# GCN5 minibinder: a notebook of mutations

The target is the N-acetyltransferase GCN5 from Alteromonadaceae.

Target sequence: MLIREAQAFDIVDFNRIRNQLSDNTLPDDISISQNCYLNYLTKYGKGWVAMQNNLITGYVICSKKESSIWALFVDQAHHRQGIGSALLTQAINWLNQNGINKVYLSTGQNSQAEHFYQKQGWQKGSLLNNGQVTYSLSTL

Starting binder, a 77-residue minibinder: MRLVDPKGLSDEEIEELLRILVSAQVRANGYELVEFEAKILPDDTIYLRFTRKGKDGSTETFEFKQPKDSMREVYVP

Structure prediction before any mutation:
Amino acid sequence: MLIREAQAFDIVDFNRIRNQLSDNTLPDDISISQNCYLNYLTKYGKGWVAMQNNLITGYVICSKKESSIWALFVDQAHHRQGIGSALLTQAINWLNQNGINKVYLSTGQNSQAEHFYQKQGWQKGSLLNNGQVTYSLSTL
Amino acid sequence: MRLVDPKGLSDEEIEELLRILVSAQVRANGYELVEFEAKILPDDTIYLRFTRKGKDGSTETFEFKQPKDSMREVYVP
Repeated sequence: MLIREAQAFDIVDFNRIRNQLSDNTLPDDISISQNCYLNYLTKYGKGWVAMQNNLITGYVICSKKESSIWALFVDQAHHRQGIGSALLTQAINWLNQNGINKVYLSTGQNSQAEHFYQKQGWQKGSLLNNGQVTYSLSTL
Repeated sequence: MRLVDPKGLSDEEIEELLRILVSAQVRANGYELVEFEAKILPDDTIYLRFTRKGKDGSTETFEFKQPKDSMREVYVP
């Protein structure tokens, strides 16, 4: 497993990976645009990809502007290999290096992703109107 | 495989690096790269456009503009 900083051309695979994860769904008719991804990768934050055999197996995008993990997705065929934890560590370290010590995210209520974040020490917050639950992590 | 920091590269080196990386990724995903254009515009914007073709003959075209200084370190195969 190789982790590197995300490039703009990696975006071509992001929706493929995201759309494979049914338990962290957005509405079926909403897709994240290339411009939206690009803004988060260049203006608002930073991203990393996990690679195996020149294929992206997962990605994380964080936002310095929003103090958040904006996206974290792992290819379904590569679950349970520590990829999500490794990607999350990269994003949190970068946010910490940029002076952000309380980090936020949201994820689907009663999803496997909730289990993952709770296991990583994230604190459960409020239920949102869209069926997602907020989480926060204080990293000092 | 080696890590390359694009900050030390000329515009022509960045353009060739993007060709290598995009080609490798497209082929690893089972596609053929059928069109590729990368250039550094006068305002130091990277313009990148490429078309990939699937085994069923379908094509997808992708187009990106990003500041040159937003390009990150990459691993070269």

Every structure and every verdict on binding below is computed; none has been measured at the bench.

## F50W/F62L/E73R

Three mutations go into the starting design, which is the first incumbent. F50 and F62 sit on the binder's neighboring strands 3 and 4, and both rest against target V12. E73, in the loop before the last strand, holds target Q7 through its backbone while its negative side chain lies near target E5, also negative.

Regarding the target, the F50W/F62L/E73R variant is predicted to be about as good a binder as the incumbent, which stays. W50 and L62 still cover V12, and R73 keeps its backbone hydrogen bond to Q7. Binder Q66 gains contact with target A8, but binder R52 loses its salt bridge with target D13. Gains and losses may cancel here; the trio cannot say which mutation does what.

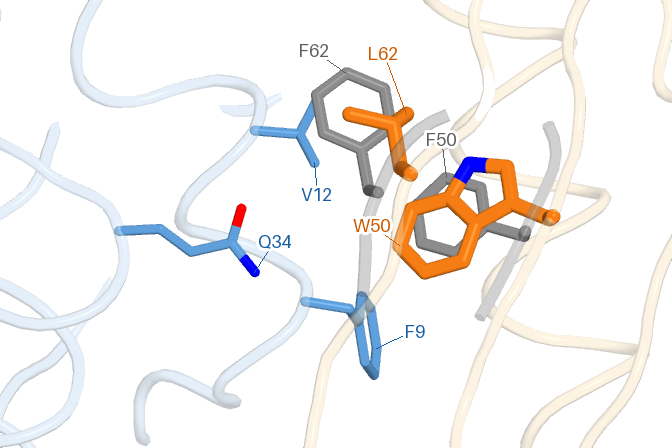
Close-up of F50W and F62L near target residues F9, V12 and Q34, with the old side chains gray, the new ones orange and the target's residues blue. Here and below, any dashes link polar atoms that lie close in one sampled model; a bond that most other predictions lack is treated as absent in the text.

## K65I

K65 is on strand 4 of the binder, at the margin of the interface, with only slight contact to target L38. The mutation trades a long, charged side chain for a branched, greasy one.

Binder with K65I: a stronger predicted hit than the incumbent. It becomes the new incumbent. I65 itself gets no closer to L38, while binder Q25, on helix 1, picks up a hydrogen bond to target D13. A greasy residue may suit the neighborhood of L38 better than a charge, but the contacts explain little of the gain.

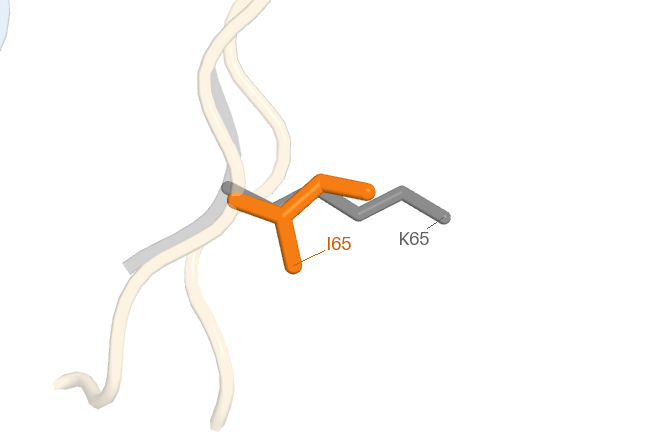
Close-up of K65I, where no target residue is close enough to be drawn.

## R52Y

R52 is on strand 3 of the binder, lightly touching target V12 and D13. Its positive charge faces an acidic residue, and tyrosine would replace that charge with a neutral ring.

Entry: R52Y, binder against the target, predicted to be a large regression from the incumbent, which stays. The model no longer settles on a reliable complex, so there are no new contacts to read. Losing the positive charge beside D13 probably hurts, yet the opening trio lost that salt bridge without a predicted penalty, so this can hardly be the whole story.

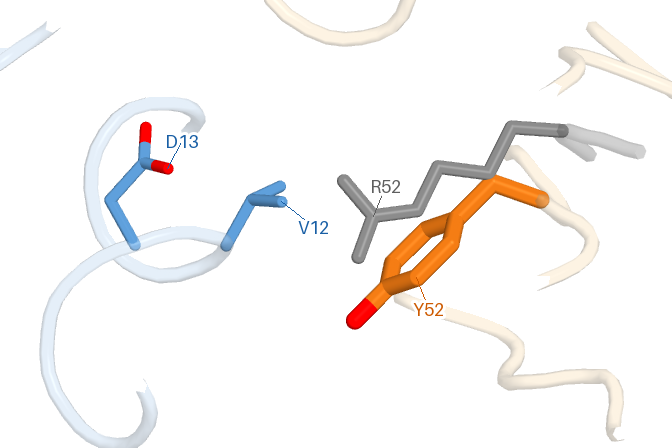
Close-up of R52Y near target residues V12 and D13.

## E63K

E63 is on strand 4 of the binder, where it just grazes target Q34. Lysine reverses its charge.

As far as binding the target goes, E63K is predicted to be strongly detrimental, and the incumbent stays. Again no trustworthy placement emerges. So slight a contact with Q34 does not account for so large a drop, and the cause stays open.

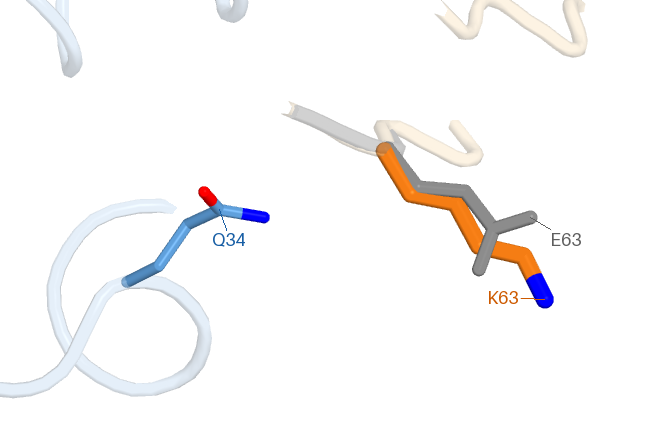
Close-up of E63K near target residue Q34, with the variant laid onto the earlier design's pose.

## E73K

E73 returns, this time alone. Its backbone bonds to target Q7, and its side chain still places a negative charge near target E5. Lysine makes that charge positive.

Regarding the target, the E73K variant is predicted to be a better binder than the incumbent, and it is carried forward. The backbone bond to Q7 survives. Next door, binder R72 gains a hydrogen bond to the backbone of target G45 and contact with target K46. Relief of the repulsion from E5 is the likely reason. E73R would offer the same relief, but it was seen only within a trio that came out level.

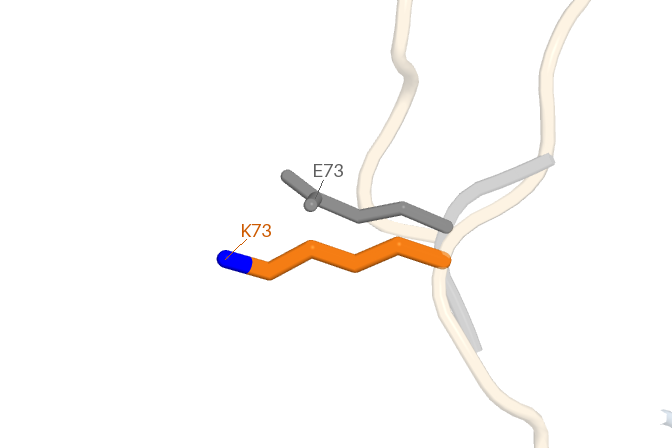
Close-up of E73K, where no target residue is close enough to be drawn.

## L21Y

L21 is on helix 1 of the binder, pressed against target F9. Tyrosine adds a ring and a polar hydroxyl.

Binder with L21Y: a far weaker predicted hit than the incumbent, which stays. No dependable complex is modelled. Against this background, the bulkier and more polar side chain may be poorly accommodated beside F9.

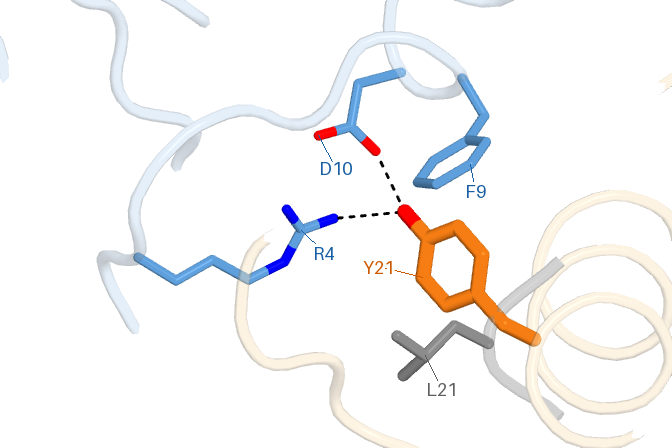
Close-up of L21Y near target residues R4, F9 and D10.

## Q66Y

Q66 is on strand 4 of the binder, in contact with target L38. Tyrosine replaces a polar amide with a large aromatic ring.

Entry: Q66Y, binder against the target, predicted to be an improvement on the incumbent. It takes over as incumbent. Y66 keeps L38 and adds target A8 and T42, while binder R72 gives up its contact with target Q7. The larger aromatic surface probably accounts for the wider reach.

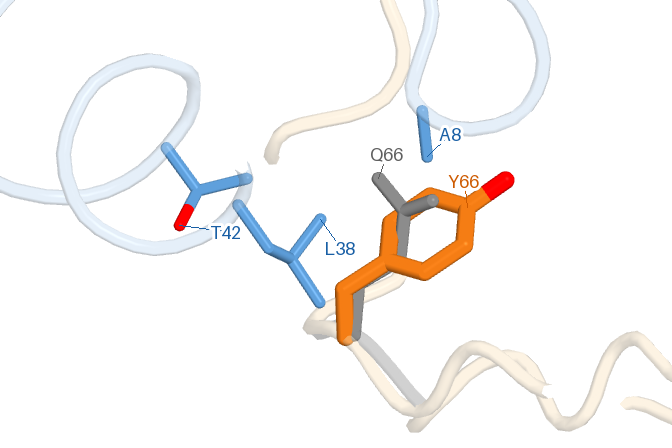
Close-up of Q66Y near target residues A8, L38 and T42.

## L21Y, now alongside Y66

The same helix 1 mutation is made in the newer incumbent. L21 still lies against target F9.

As far as binding the target goes, L21Y is predicted to be strongly detrimental here too, and the incumbent stays. This time a complex is modelled: Y21 keeps F9 and forms hydrogen bonds to target R4 and D10. Binder R72 regains a salt bridge with E5 and contact with Q7, but loses its bond to the backbone of G45. Binder Q25 loses its hydrogen bond to D10, and R52 its salt bridge with D13. Those losses may outweigh what Y21 gains, though the contacts alone do not settle it.

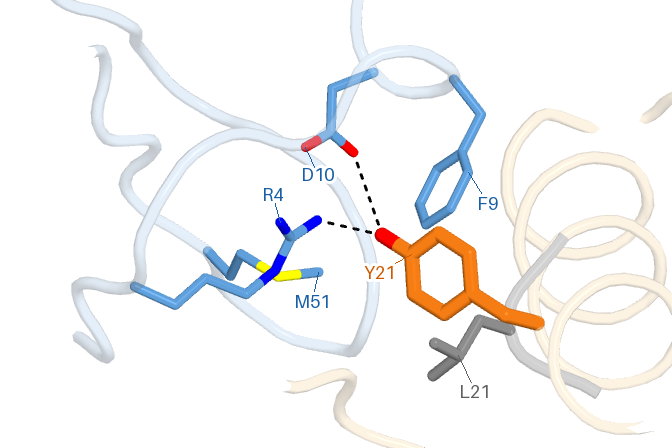
Close-up of L21Y near target residues R4, F9, D10 and M51.

## L21Y/F50W/S70N

L21Y now arrives with two companions. L21 covers target F9, F50 covers F9 and V12 from strand 3, and S70, in a binder loop, touches target T42.

Regarding the target, the L21Y/F50W/S70N variant is predicted to be a better binder than the incumbent, and all three mutations are carried forward. Y21 holds F9 and bonds to R4; W50 keeps F9 and V12; N70 has only faint contact with Q7 and T42. Elsewhere in the binder, M1 reaches target N54, Q25 bonds to the backbone of N54, and L48 meets F9. In exchange, V22 and Q25 leave F9, and Q25 gives up D10. Since L21Y alone fared badly twice, its companions probably matter, but nothing here separates F50W from S70N.

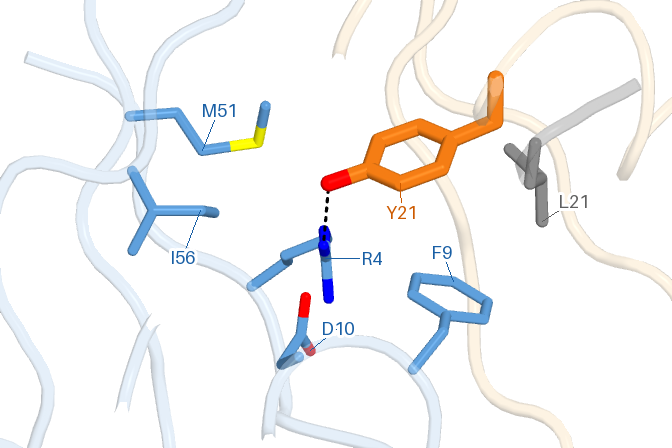
Close-up of L21Y near target residues R4, F9, D10, M51 and I56.

## F64R

F64 is on strand 4 of the binder and has the broadest contact of any residue so far, covering target A8, F9, I11, V12 and Q34. Arginine puts a charge there.

Binder with F64R: a far weaker predicted hit than the incumbent, which stays. The modelled complex loses its reliability. A positive charge is a likely misfit against a mostly greasy patch.

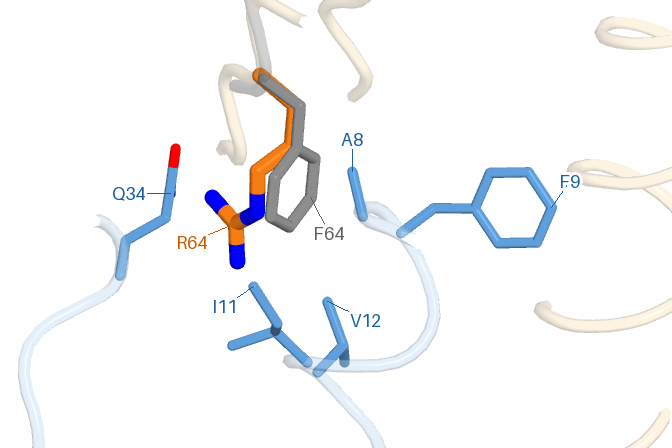
Close-up of F64R near target residues A8, F9, I11, V12 and Q34, with the variant laid onto the earlier design's pose.

## E63K/R72P/K73T

In the incumbent, E63 makes a backbone hydrogen bond to target Q34. R72, in the loop before the last strand, contacts target E5 and Q7, with a salt bridge to E5 and a backbone bond to Q7. K73 adds its own backbone bond to Q7.

Entry: E63K/R72P/K73T, binder against the target, predicted to be a large regression from the incumbent, which stays. No pose can be relied on. E63K alone fared just as badly in an earlier background and could be enough to explain this, so R72P and K73T remain unjudged.

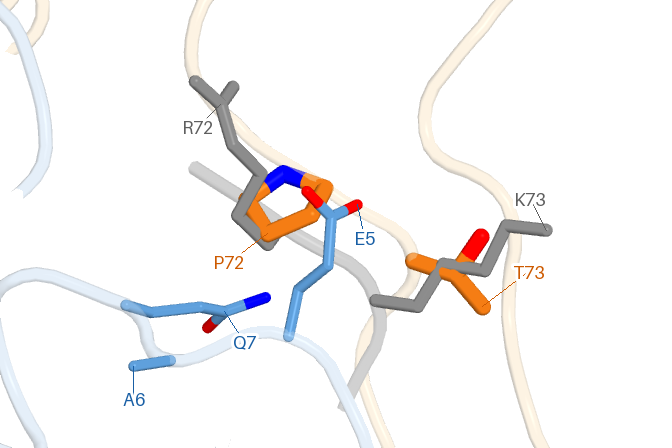
Close-up of R72P and K73T near target residues E5, A6 and Q7.

## Q25R/F62L/R72S

Q25, on helix 1 of the binder, bonds to the backbone of target N54. F62 covers target V12, and R72 makes its salt bridge to E5 along with its contacts to Q7.

As far as binding the target goes, Q25R/F62L/R72S is predicted to be strongly detrimental, and the incumbent stays. The model offers no dependable interface. F62L was tolerated within the opening trio, so suspicion leans toward Q25R or R72S, but neither is isolated.

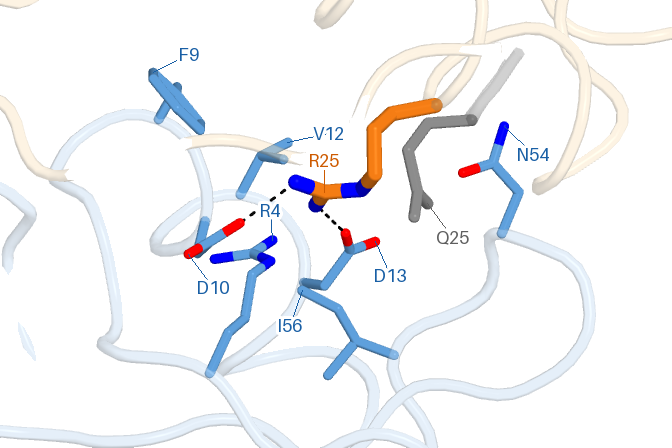
Close-up of Q25R near target residues R4, F9, D10, V12, D13, N54 and I56.

## R72K

R72 is now tested alone. It touches target E5 and Q7, with the salt bridge to E5 and the backbone bond to Q7. Lysine keeps the positive charge.

Regarding the target, the R72K variant is predicted to be about as good a binder as the incumbent, which stays. K72 keeps both neighbors and the backbone bond, though the salt bridge is no longer seen, and binder V74 gains contact with target F9. Retaining a positive charge near E5 may be why little changes.

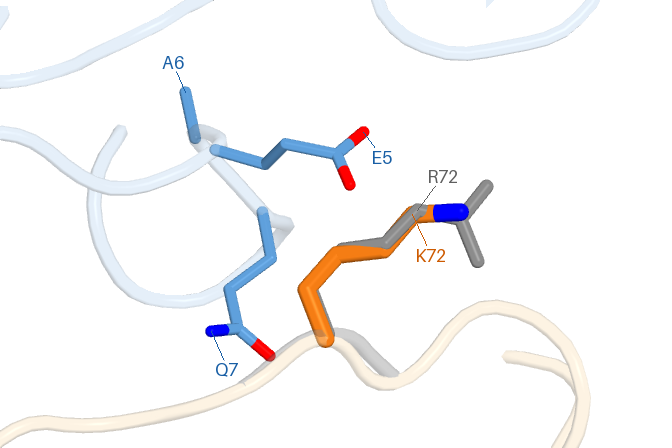
Close-up of R72K near target residues E5, A6 and Q7.

## Y66L/M71Y/V74T

Y66 now rests on target A8. M71, in the loop, comes only marginally near Q7, and V74, on the last strand, lightly meets target R4, Q7 and F9.

Binder with Y66L/M71Y/V74T: a far weaker predicted hit than the incumbent, which stays. L66 still covers A8, and Y71 and T74 have only faint contact with Q7. Farther off, binder M1 loses target L2 and N54, and Q25 loses its bond to the N54 backbone. Those losses fit the decline, but no single mutation can be blamed.

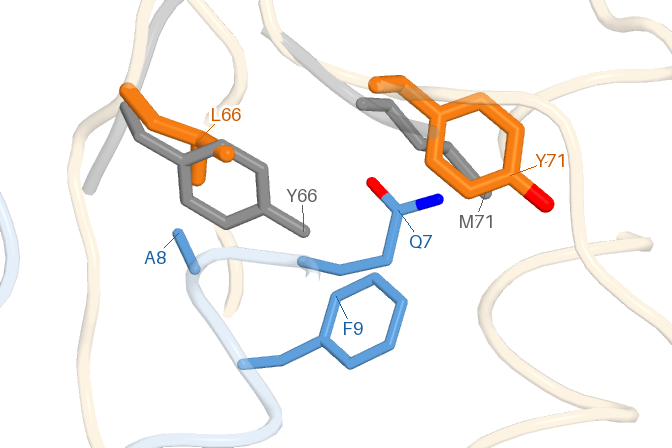
Close-up of Y66L and M71Y near target residues Q7, A8 and F9.

## R72H

The same R72, with its salt bridge to target E5 and its hold on Q7, now becomes histidine.

Entry: R72H, binder against the target, predicted to show no real change from the incumbent, which stays. H72 makes a hydrogen bond to E5 in place of the salt bridge, and keeps its contacts and backbone bond with Q7. Binder V74 again meets F9. A polar partner for E5 seems to be enough here.

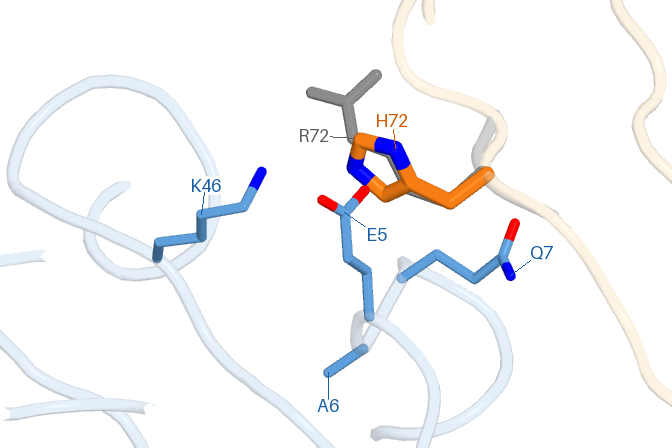
Close-up of R72H near target residues E5, A6, Q7 and K46.

## L48W

L48, on strand 3 of the binder, lies against target F9. Tryptophan is much larger.

As far as binding the target goes, L48W is predicted to be strongly detrimental, and the incumbent stays. Confidence in the complex collapses. Several binder side chains already crowd around F9, so lack of room is a plausible cause.

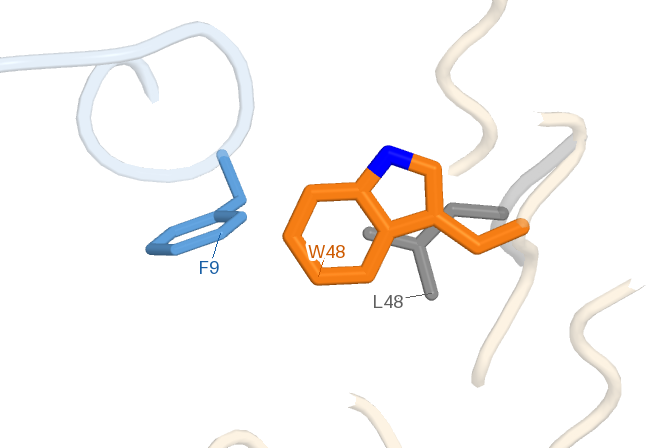
Close-up of L48W near target residue F9, with the variant laid onto the earlier design's pose.

## A28S

A28, on helix 1 of the binder, sits against target N54 and L55. Serine is nearly as small but adds a hydroxyl.

Regarding the target, the A28S variant is predicted to be about as good a binder as the incumbent, which stays. S28 keeps both contacts, and binder V74 gains F9. The similar size probably explains the tolerance.

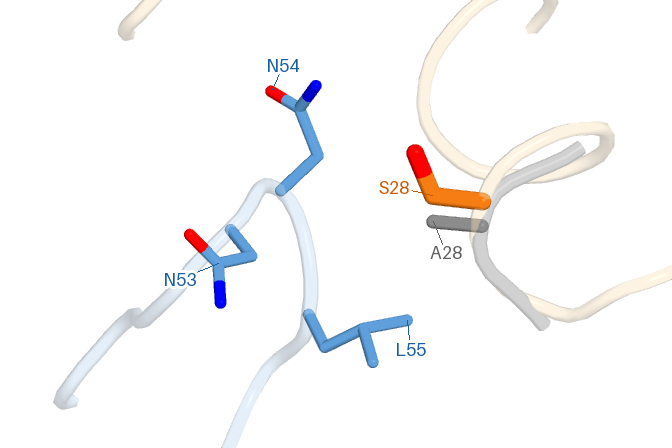
Close-up of A28S near target residues N53, N54 and L55.

## Y75F

Y75, on the last strand of the binder, covers target L2, R4 and M51 and bonds to the backbone of I3. Phenylalanine keeps the ring and drops the hydroxyl.

Binder with Y75F: a predicted hit comparable to the incumbent, which stays. F75 loses the hydrogen bond but covers L2, I3, R4 and M51. The ring seems to matter more than the bond.

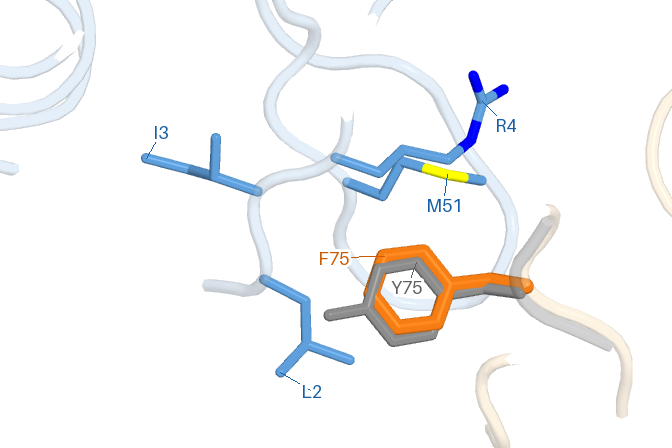
Close-up of Y75F near target residues L2, I3, R4 and M51.

## The best design

The last incumbent is the best design overall, predicted to bind far better than the start. It carries L21Y, F50W, K65I, Q66Y, S70N and E73K.

Final binder sequence: MRLVDPKGLSDEEIEELLRIYVSAQVRANGYELVEFEAKILPDDTIYLRWTRKGKDGSTETFEFIYPKDNMRKVYVP

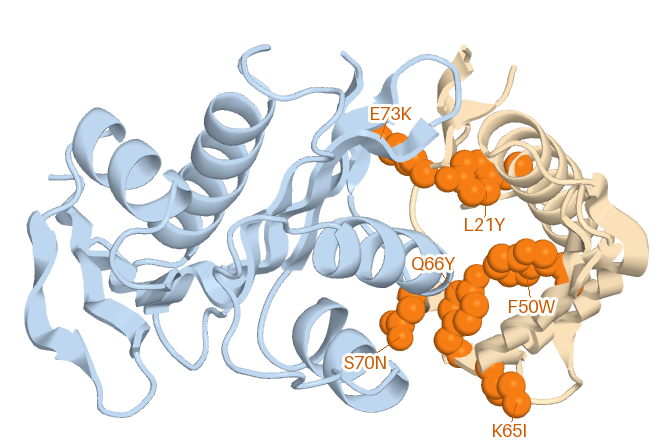
The whole final complex, with the target pale blue, the binder pale orange and the side chains that differ from the start shown as orange spheres.

## What this target wants from a binder

The center of the interface is the target's greasy helical patch around A8, F9, I11 and V12. The predictions favor a large apolar side chain at binder position 64 and disfavor a charge there. Position 50 accepts either aromatic tried, while position 48 favors leucine over the bulkier tryptophan. Position 62 may tolerate leucine, though that was never tested alone. Tyrosine is favored over glutamine at position 66.

Position 21 depends on its surroundings: leucine is the safer choice unless tyrosine comes with changes like F50W and S70N, whose separate roles are unknown.

Near target E5, the predictions favor lysine over glutamate at position 73, and arginine, lysine or histidine at position 72. Around the edges, position 28 suits a small residue and position 75 an aromatic ring, with or without its hydroxyl. Isoleucine is favored over lysine at position 65.

What to avoid, on these predictions, is R52Y, E63K or a charge pushed into the greasy patch. The E63K penalty is large and unexplained, a reminder that a residue with few visible contacts can still matter.